# Fitting a nanobody to a DUF1801 protein

The nanobody in this study covers a patch of strands and loops on a DUF1801 domain-containing protein from Rhodobacterales. One target loop presents a tryptophan, another a histidine and a cysteine, and arginines are spread across the surrounding surface.

Target sequence: MRTLIKSVAQADPTIGSVREERAWGQPSFRTPHKGIGTAVRLGRSKSGIPHLYVHCQTTLIADFRAKWGDDFAYDGNRGLAVTDPNDPRIADFIHSVLSYRLR

Starting nanobody: QVQLQESGGGLVQAGGSLRLSCAASGSTFSIYAMGWYRQAPGKEREFVAGIIDNDMIIYADSVKGRFTISRDNDTVYLQMNSLKPEDTAVYYCAADLGDNLDGSEEYLYWGQGTQVTVSS

All structures and binding outcomes here come from a model, and none is measured. Numbering runs sequentially along each chain, without an antibody scheme. Each design is made from, and compared with, the best so far, called the reference.

## A94R

Binder A94, in CDR3, rests against target W24. What happens when it becomes a long, charged arginine?

Prediction: By the model, the design is about as likely to bind as the starting reference, which stays. R94 still touches W24. Hydrogen bonds from binder D102 to target T38 and from binder Y107 to target K34 disappear at no evident net cost.

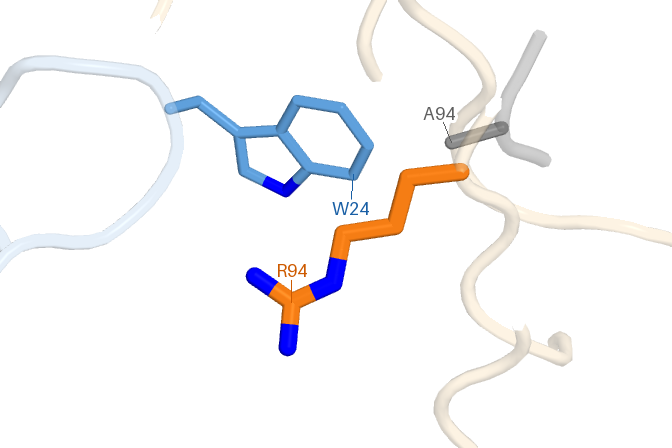
A94R beside target W24, with the old side chain gray, the new one orange and the target blue. Dashes in these pictures mark polar contacts in a single prediction; the discussion ignores those that don't recur across predictions.

## Y32S

In CDR1, binder Y32 lies against target H55 and C56. How does a small serine compare?

Prediction: The modelled likelihood of binding hardly moves, and Y32 stays. S32 only grazes H55, while binder D53 picks up contact with C56, perhaps compensating for the missing ring.

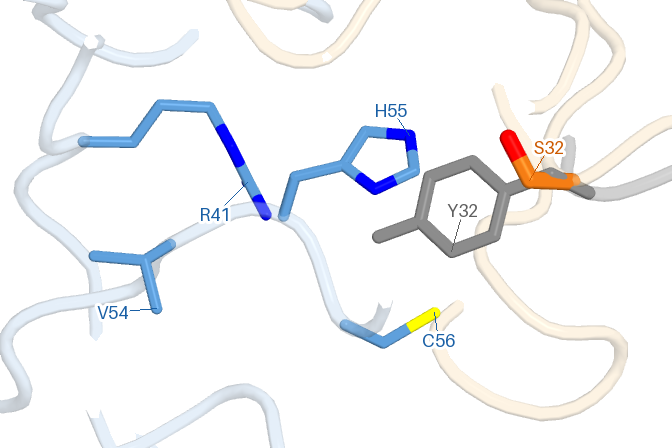
Y32S with target R41, V54, H55 and C56.

## A94H

What if histidine replaces binder A94 next to target W24?

Prediction: The model rates this design less likely to bind, so it is dropped. H94 keeps the W24 contact, but CDR3 rearranges its other contacts. Despite new hydrogen bonds nearby, binder D102 loses its bond to target T38 and its salt bridge with target R101. That bridge survives in A94R, so its loss may be the cause.

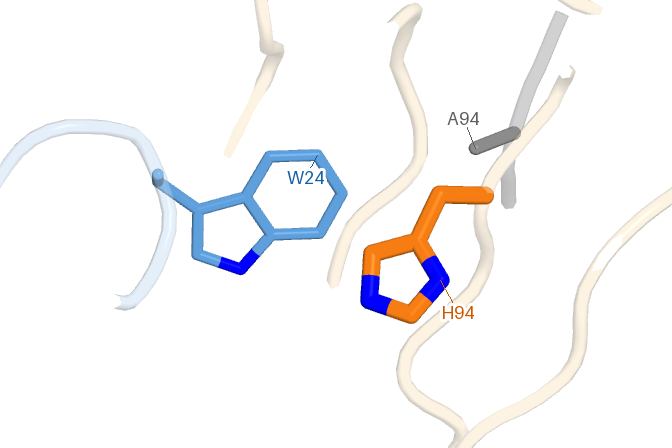
A94H beside target W24.

## D96F

Binder D96, in CDR3, makes only faint contact with target W24 and H55. How does phenylalanine fare there?

Prediction: Binding is far less likely, by the model, and the swap is rejected. No reliable arrangement of the complex emerges, so contacts cannot explain the result. A bulky, rigid ring may simply not fit.

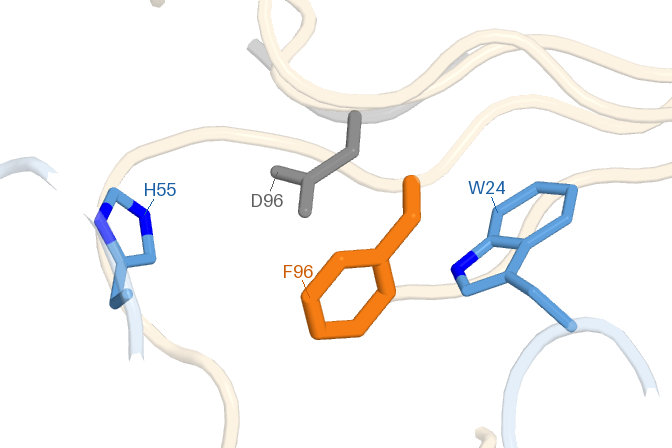
D96F with target W24 and H55.

## Y107L

Binder Y107, in CDR3, leans on target K34 and hydrogen-bonds to it. What does a swap to leucine do?

Prediction: The model finds binding about equally likely, and the reference stands. L107 scarcely reaches K34, which suggests that this contact contributes little here.

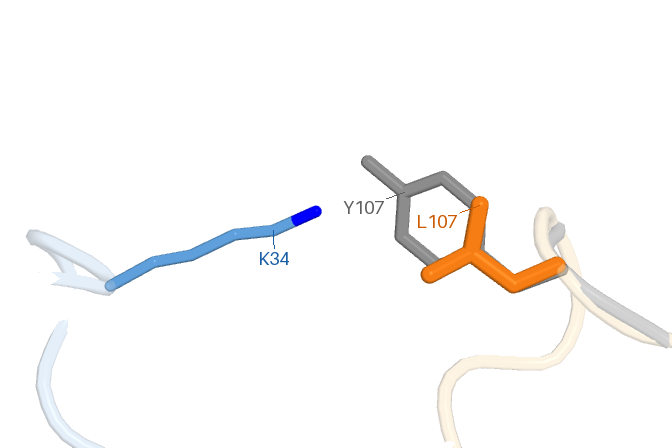
Y107L beside target K34.

## A94L

Leucine offers more hydrophobic surface than binder A94. How does it fare against target W24?

Prediction: This design is less likely to bind, by the model, and is set aside. L94 touches W24, but binder Y37 no longer does. Binder D102 loses its links to target T38 and R101, as in A94H, again pointing to the salt bridge more than to side-chain size alone.

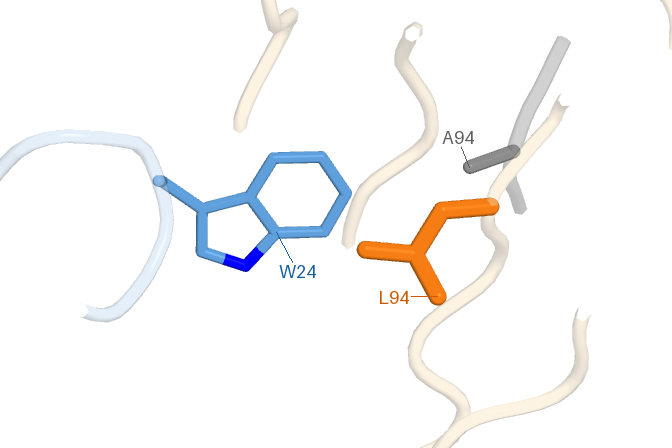
A94L beside target W24.

## I52Y

From CDR2, binder I52 also sits against target W24. What follows from making it tyrosine?

Prediction: The modelled chance of binding falls, so I52 stays. The model cannot place the binder confidently, leaving no contacts to interpret. Crowding by the larger ring is one possibility.

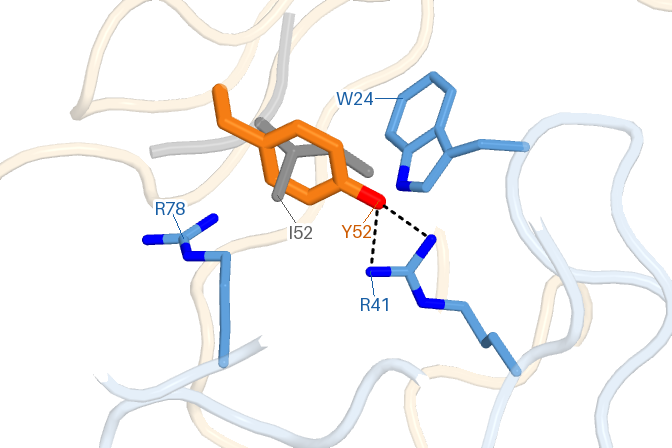
I52Y with target W24, R41 and R78.

## I58D

Binder I58, in CDR2, lies alongside target Q26. How does aspartate compare?

Prediction: By the model, the design is far less likely to bind, and it is discarded. With no dependable structure, the reason is uncertain, though burying a charge in place of a nonpolar side chain is generally costly.

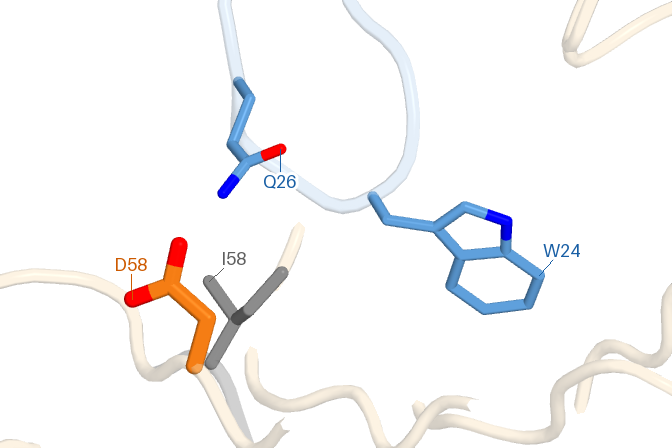
I58D with target W24 and Q26.

## G98L

Binder G98, in CDR3, just brushes target H55 and Q57. What happens when it gains a leucine side chain?

Prediction: The design is more likely to bind, by the model, and becomes the reference. L98 settles against Q57 and makes a backbone hydrogen bond to H55, while binder D53 gains contact with target C56. Leucine plausibly fills spare room and steadies a backbone that glycine leaves flexible.

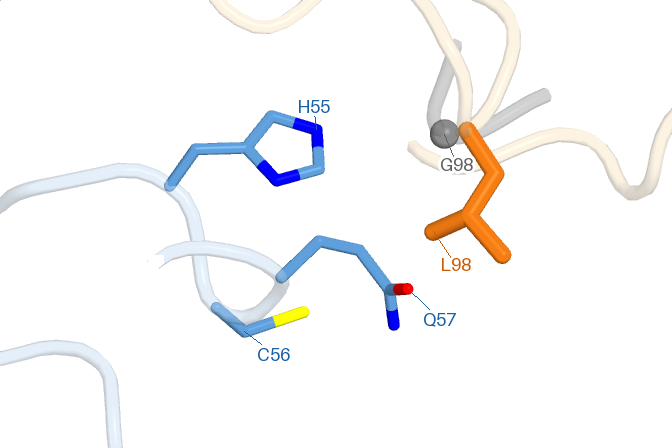
G98L with target H55, C56 and Q57.

## M56Y/N100M/G103T

Binder M56, in CDR2, rests on target Y53 and R78. In CDR3, N100 grazes target H55 and G103 grazes target A23. What do tyrosine, methionine and threonine, respectively, do together?

Prediction: The model judges binding less likely, and the trio is dropped. Y56 keeps methionine's contacts and adds hydrogen bonds to target Q26 and the R44 backbone. T103 meets A23. M100 makes a backbone hydrogen bond to H55, while binder L98 loses its own. That exchange may hurt, but no single swap can be blamed.

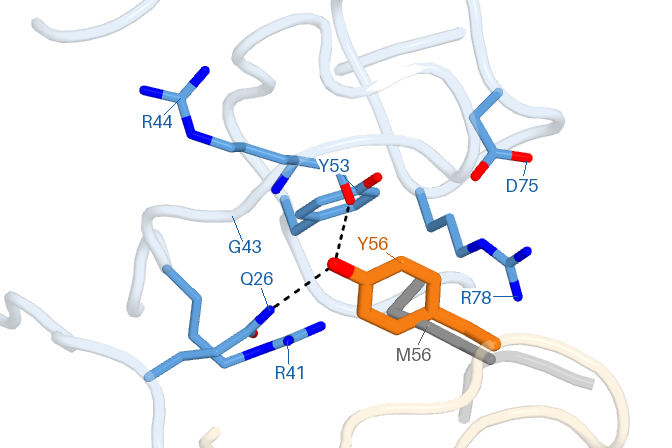
M56Y with nearby target residues, including Q26, R44, Y53 and R78.

## M56Y/D96Q/E105D

Tyrosine again replaces binder M56 against target Y53 and R78. Binder D96, in marginal contact with target W24, becomes glutamine, and E105, lying against target R22, becomes aspartate. How does this combination fare?

Prediction: Binding becomes more likely, by the model, and all three swaps enter the reference. Y56 again bonds to target Q26 and the R44 backbone. Q96 touches and hydrogen-bonds to W24, whereas D105 only skims target R22, A23 and W24. A neutral amide may suit the tryptophan's surroundings better than a charge, but the credit belongs to the set.

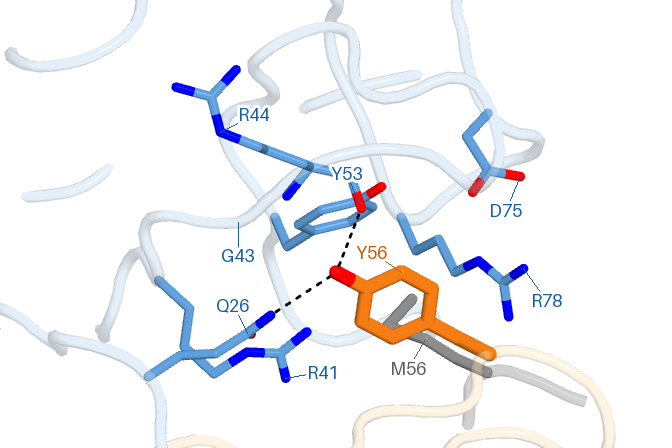
M56Y among target residues that include Q26, R44, Y53 and R78.

## A94L, with Q96 present

Binder A94 still touches target W24, now alongside binder Q96. What does leucine do in this setting?

Prediction: The design is about as likely to bind as the reference, by the model, so A94 stays. L94 contacts W24, and hydrogen bonding to target T38 passes from binder D102 to the L101 backbone. This time the salt bridge to target R101 survives, which may explain why the same swap is tolerated.

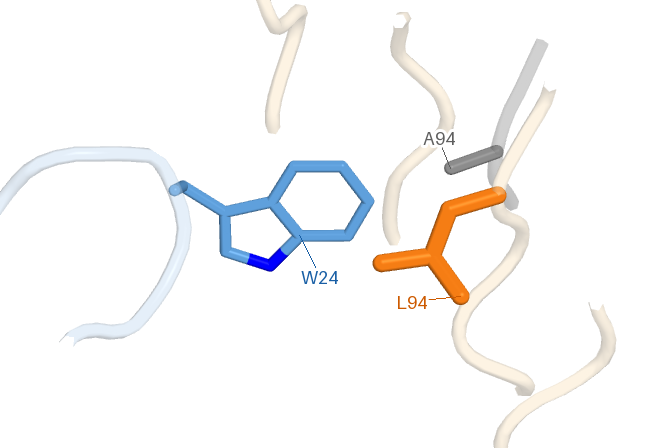
A94L next to target W24.

## G103T

Binder G103 has only a glancing contact with target A23. What does threonine do on its own?

Prediction: The model finds this design more likely to bind, making it the reference. T103 lies against target R41 and forms a backbone hydrogen bond to target S28. Binder N100, L101 and D105 gain backbone bonds to target H55, T38 and R22, respectively, suggesting a better-ordered loop. This casts suspicion on N100M in the earlier trio, although the backgrounds differ.

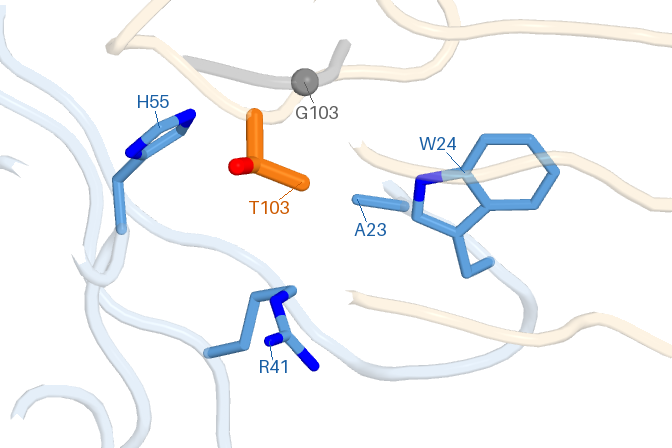
G103T with target A23, W24, R41 and H55.

## N54E

Binder N54, in CDR2, has no lasting contact with the target. What is the effect of glutamate there?

Prediction: The design is far less likely to bind, by the model, and N54 stays. E54 has no lasting contact either, so contacts do not explain the drop. An extra negative charge between binder D53 and D55 might distort the loop.

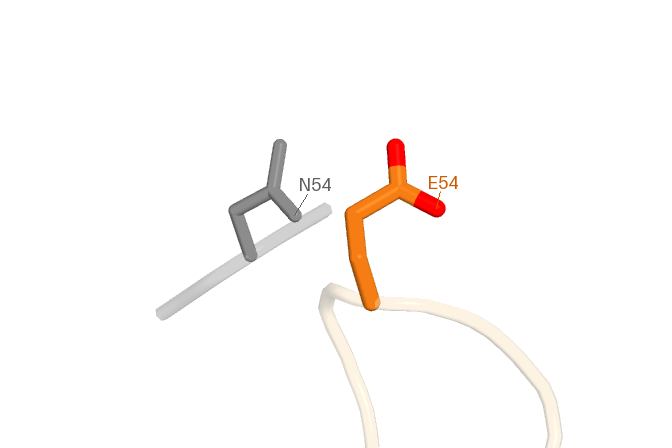
N54E, with no target residue near enough to draw.

## D105W

Binder D105 now sits against target R22 and A23 and hydrogen-bonds to the backbones of R22 and W24. How does tryptophan compare?

Prediction: Modelled binding is less likely, and the swap is not kept. W105 retains only a faint contact with R22. Binder T103 loses target S28 and R41, and binder Y107 loses a hydrogen bond to target R30. The large ring probably unseats this stretch of CDR3.

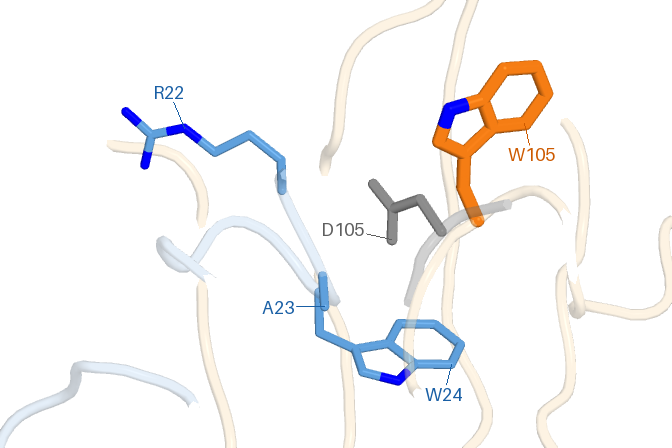
D105W with target R22, A23 and W24.

## A33L/Y56F/L101I

Binder A33 touches target W24. Binder Y56 bonds to target Q26 and R44 while resting on Y53 and R78, and binder L101 contacts target H55 and T38. What do leucine, phenylalanine and isoleucine do in their places?

Prediction: By the model, binding is far less likely, and the reference stands. L33 still meets W24, and I101 adds contacts with target T58, Y100 and R101. F56, lacking the hydroxyl, loses tyrosine's hydrogen bonds. Binder I52, D55 and I58 also lose their holds on target W24, R78 and Q26, respectively. A loosened CDR2 is the likely cause, but the swaps' effects cannot be separated.

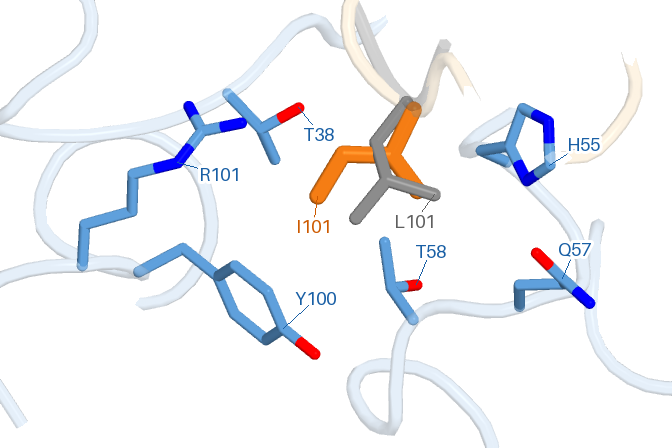
L101I with target T38, H55, Q57, T58, Y100 and R101.

## The resulting nanobody

The best design carries M56Y/D96Q/G98L/G103T/E105D. By the model, it is far more likely to bind than the start, and its interface is predicted with confidence.

Final sequence: QVQLQESGGGLVQAGGSLRLSCAASGSTFSIYAMGWYRQAPGKEREFVAGIIDNDYIIYADSVKGRFTISRDNDTVYLQMNSLKPEDTAVYYCAAQLLDNLDTSDEYLYWGQGTQVTVSS

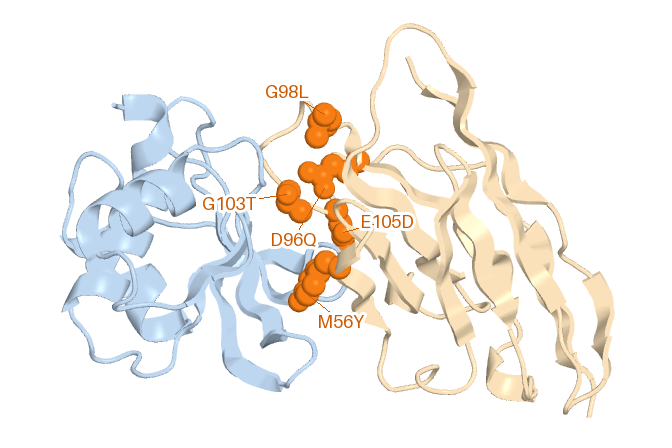
The whole final complex, with the target pale blue, the binder pale orange and the side chains that differ from the start as orange spheres.

## What this target wants from a binder

The predictions favor a largely hydrophobic cradle for target W24, built from binder A33, Y37, F47, I52, A94 and L108, with Q96 as a polar partner. In CDR2, they favor acidic D53 and D55 facing target R78, a nonpolar I58, and a hydrogen-bonding aromatic at 56, though Y56 is never tested alone.

In CDR3, leucine at 98 and threonine at 103 are preferred to glycine, apparently because they add contact and support backbone hydrogen bonds. The predictions also favor keeping binder D102 paired with target R101, and a compact polar residue at 105. Binder positions 32 and 107 look more forgiving in the starting background.

The swaps to avoid, by the model, are aromatic rings at binder 52, 96 and 105, acids at 54 and 58, and the A33L/Y56F/L101I combination. Enlarging A94 brings no predicted gain in either background.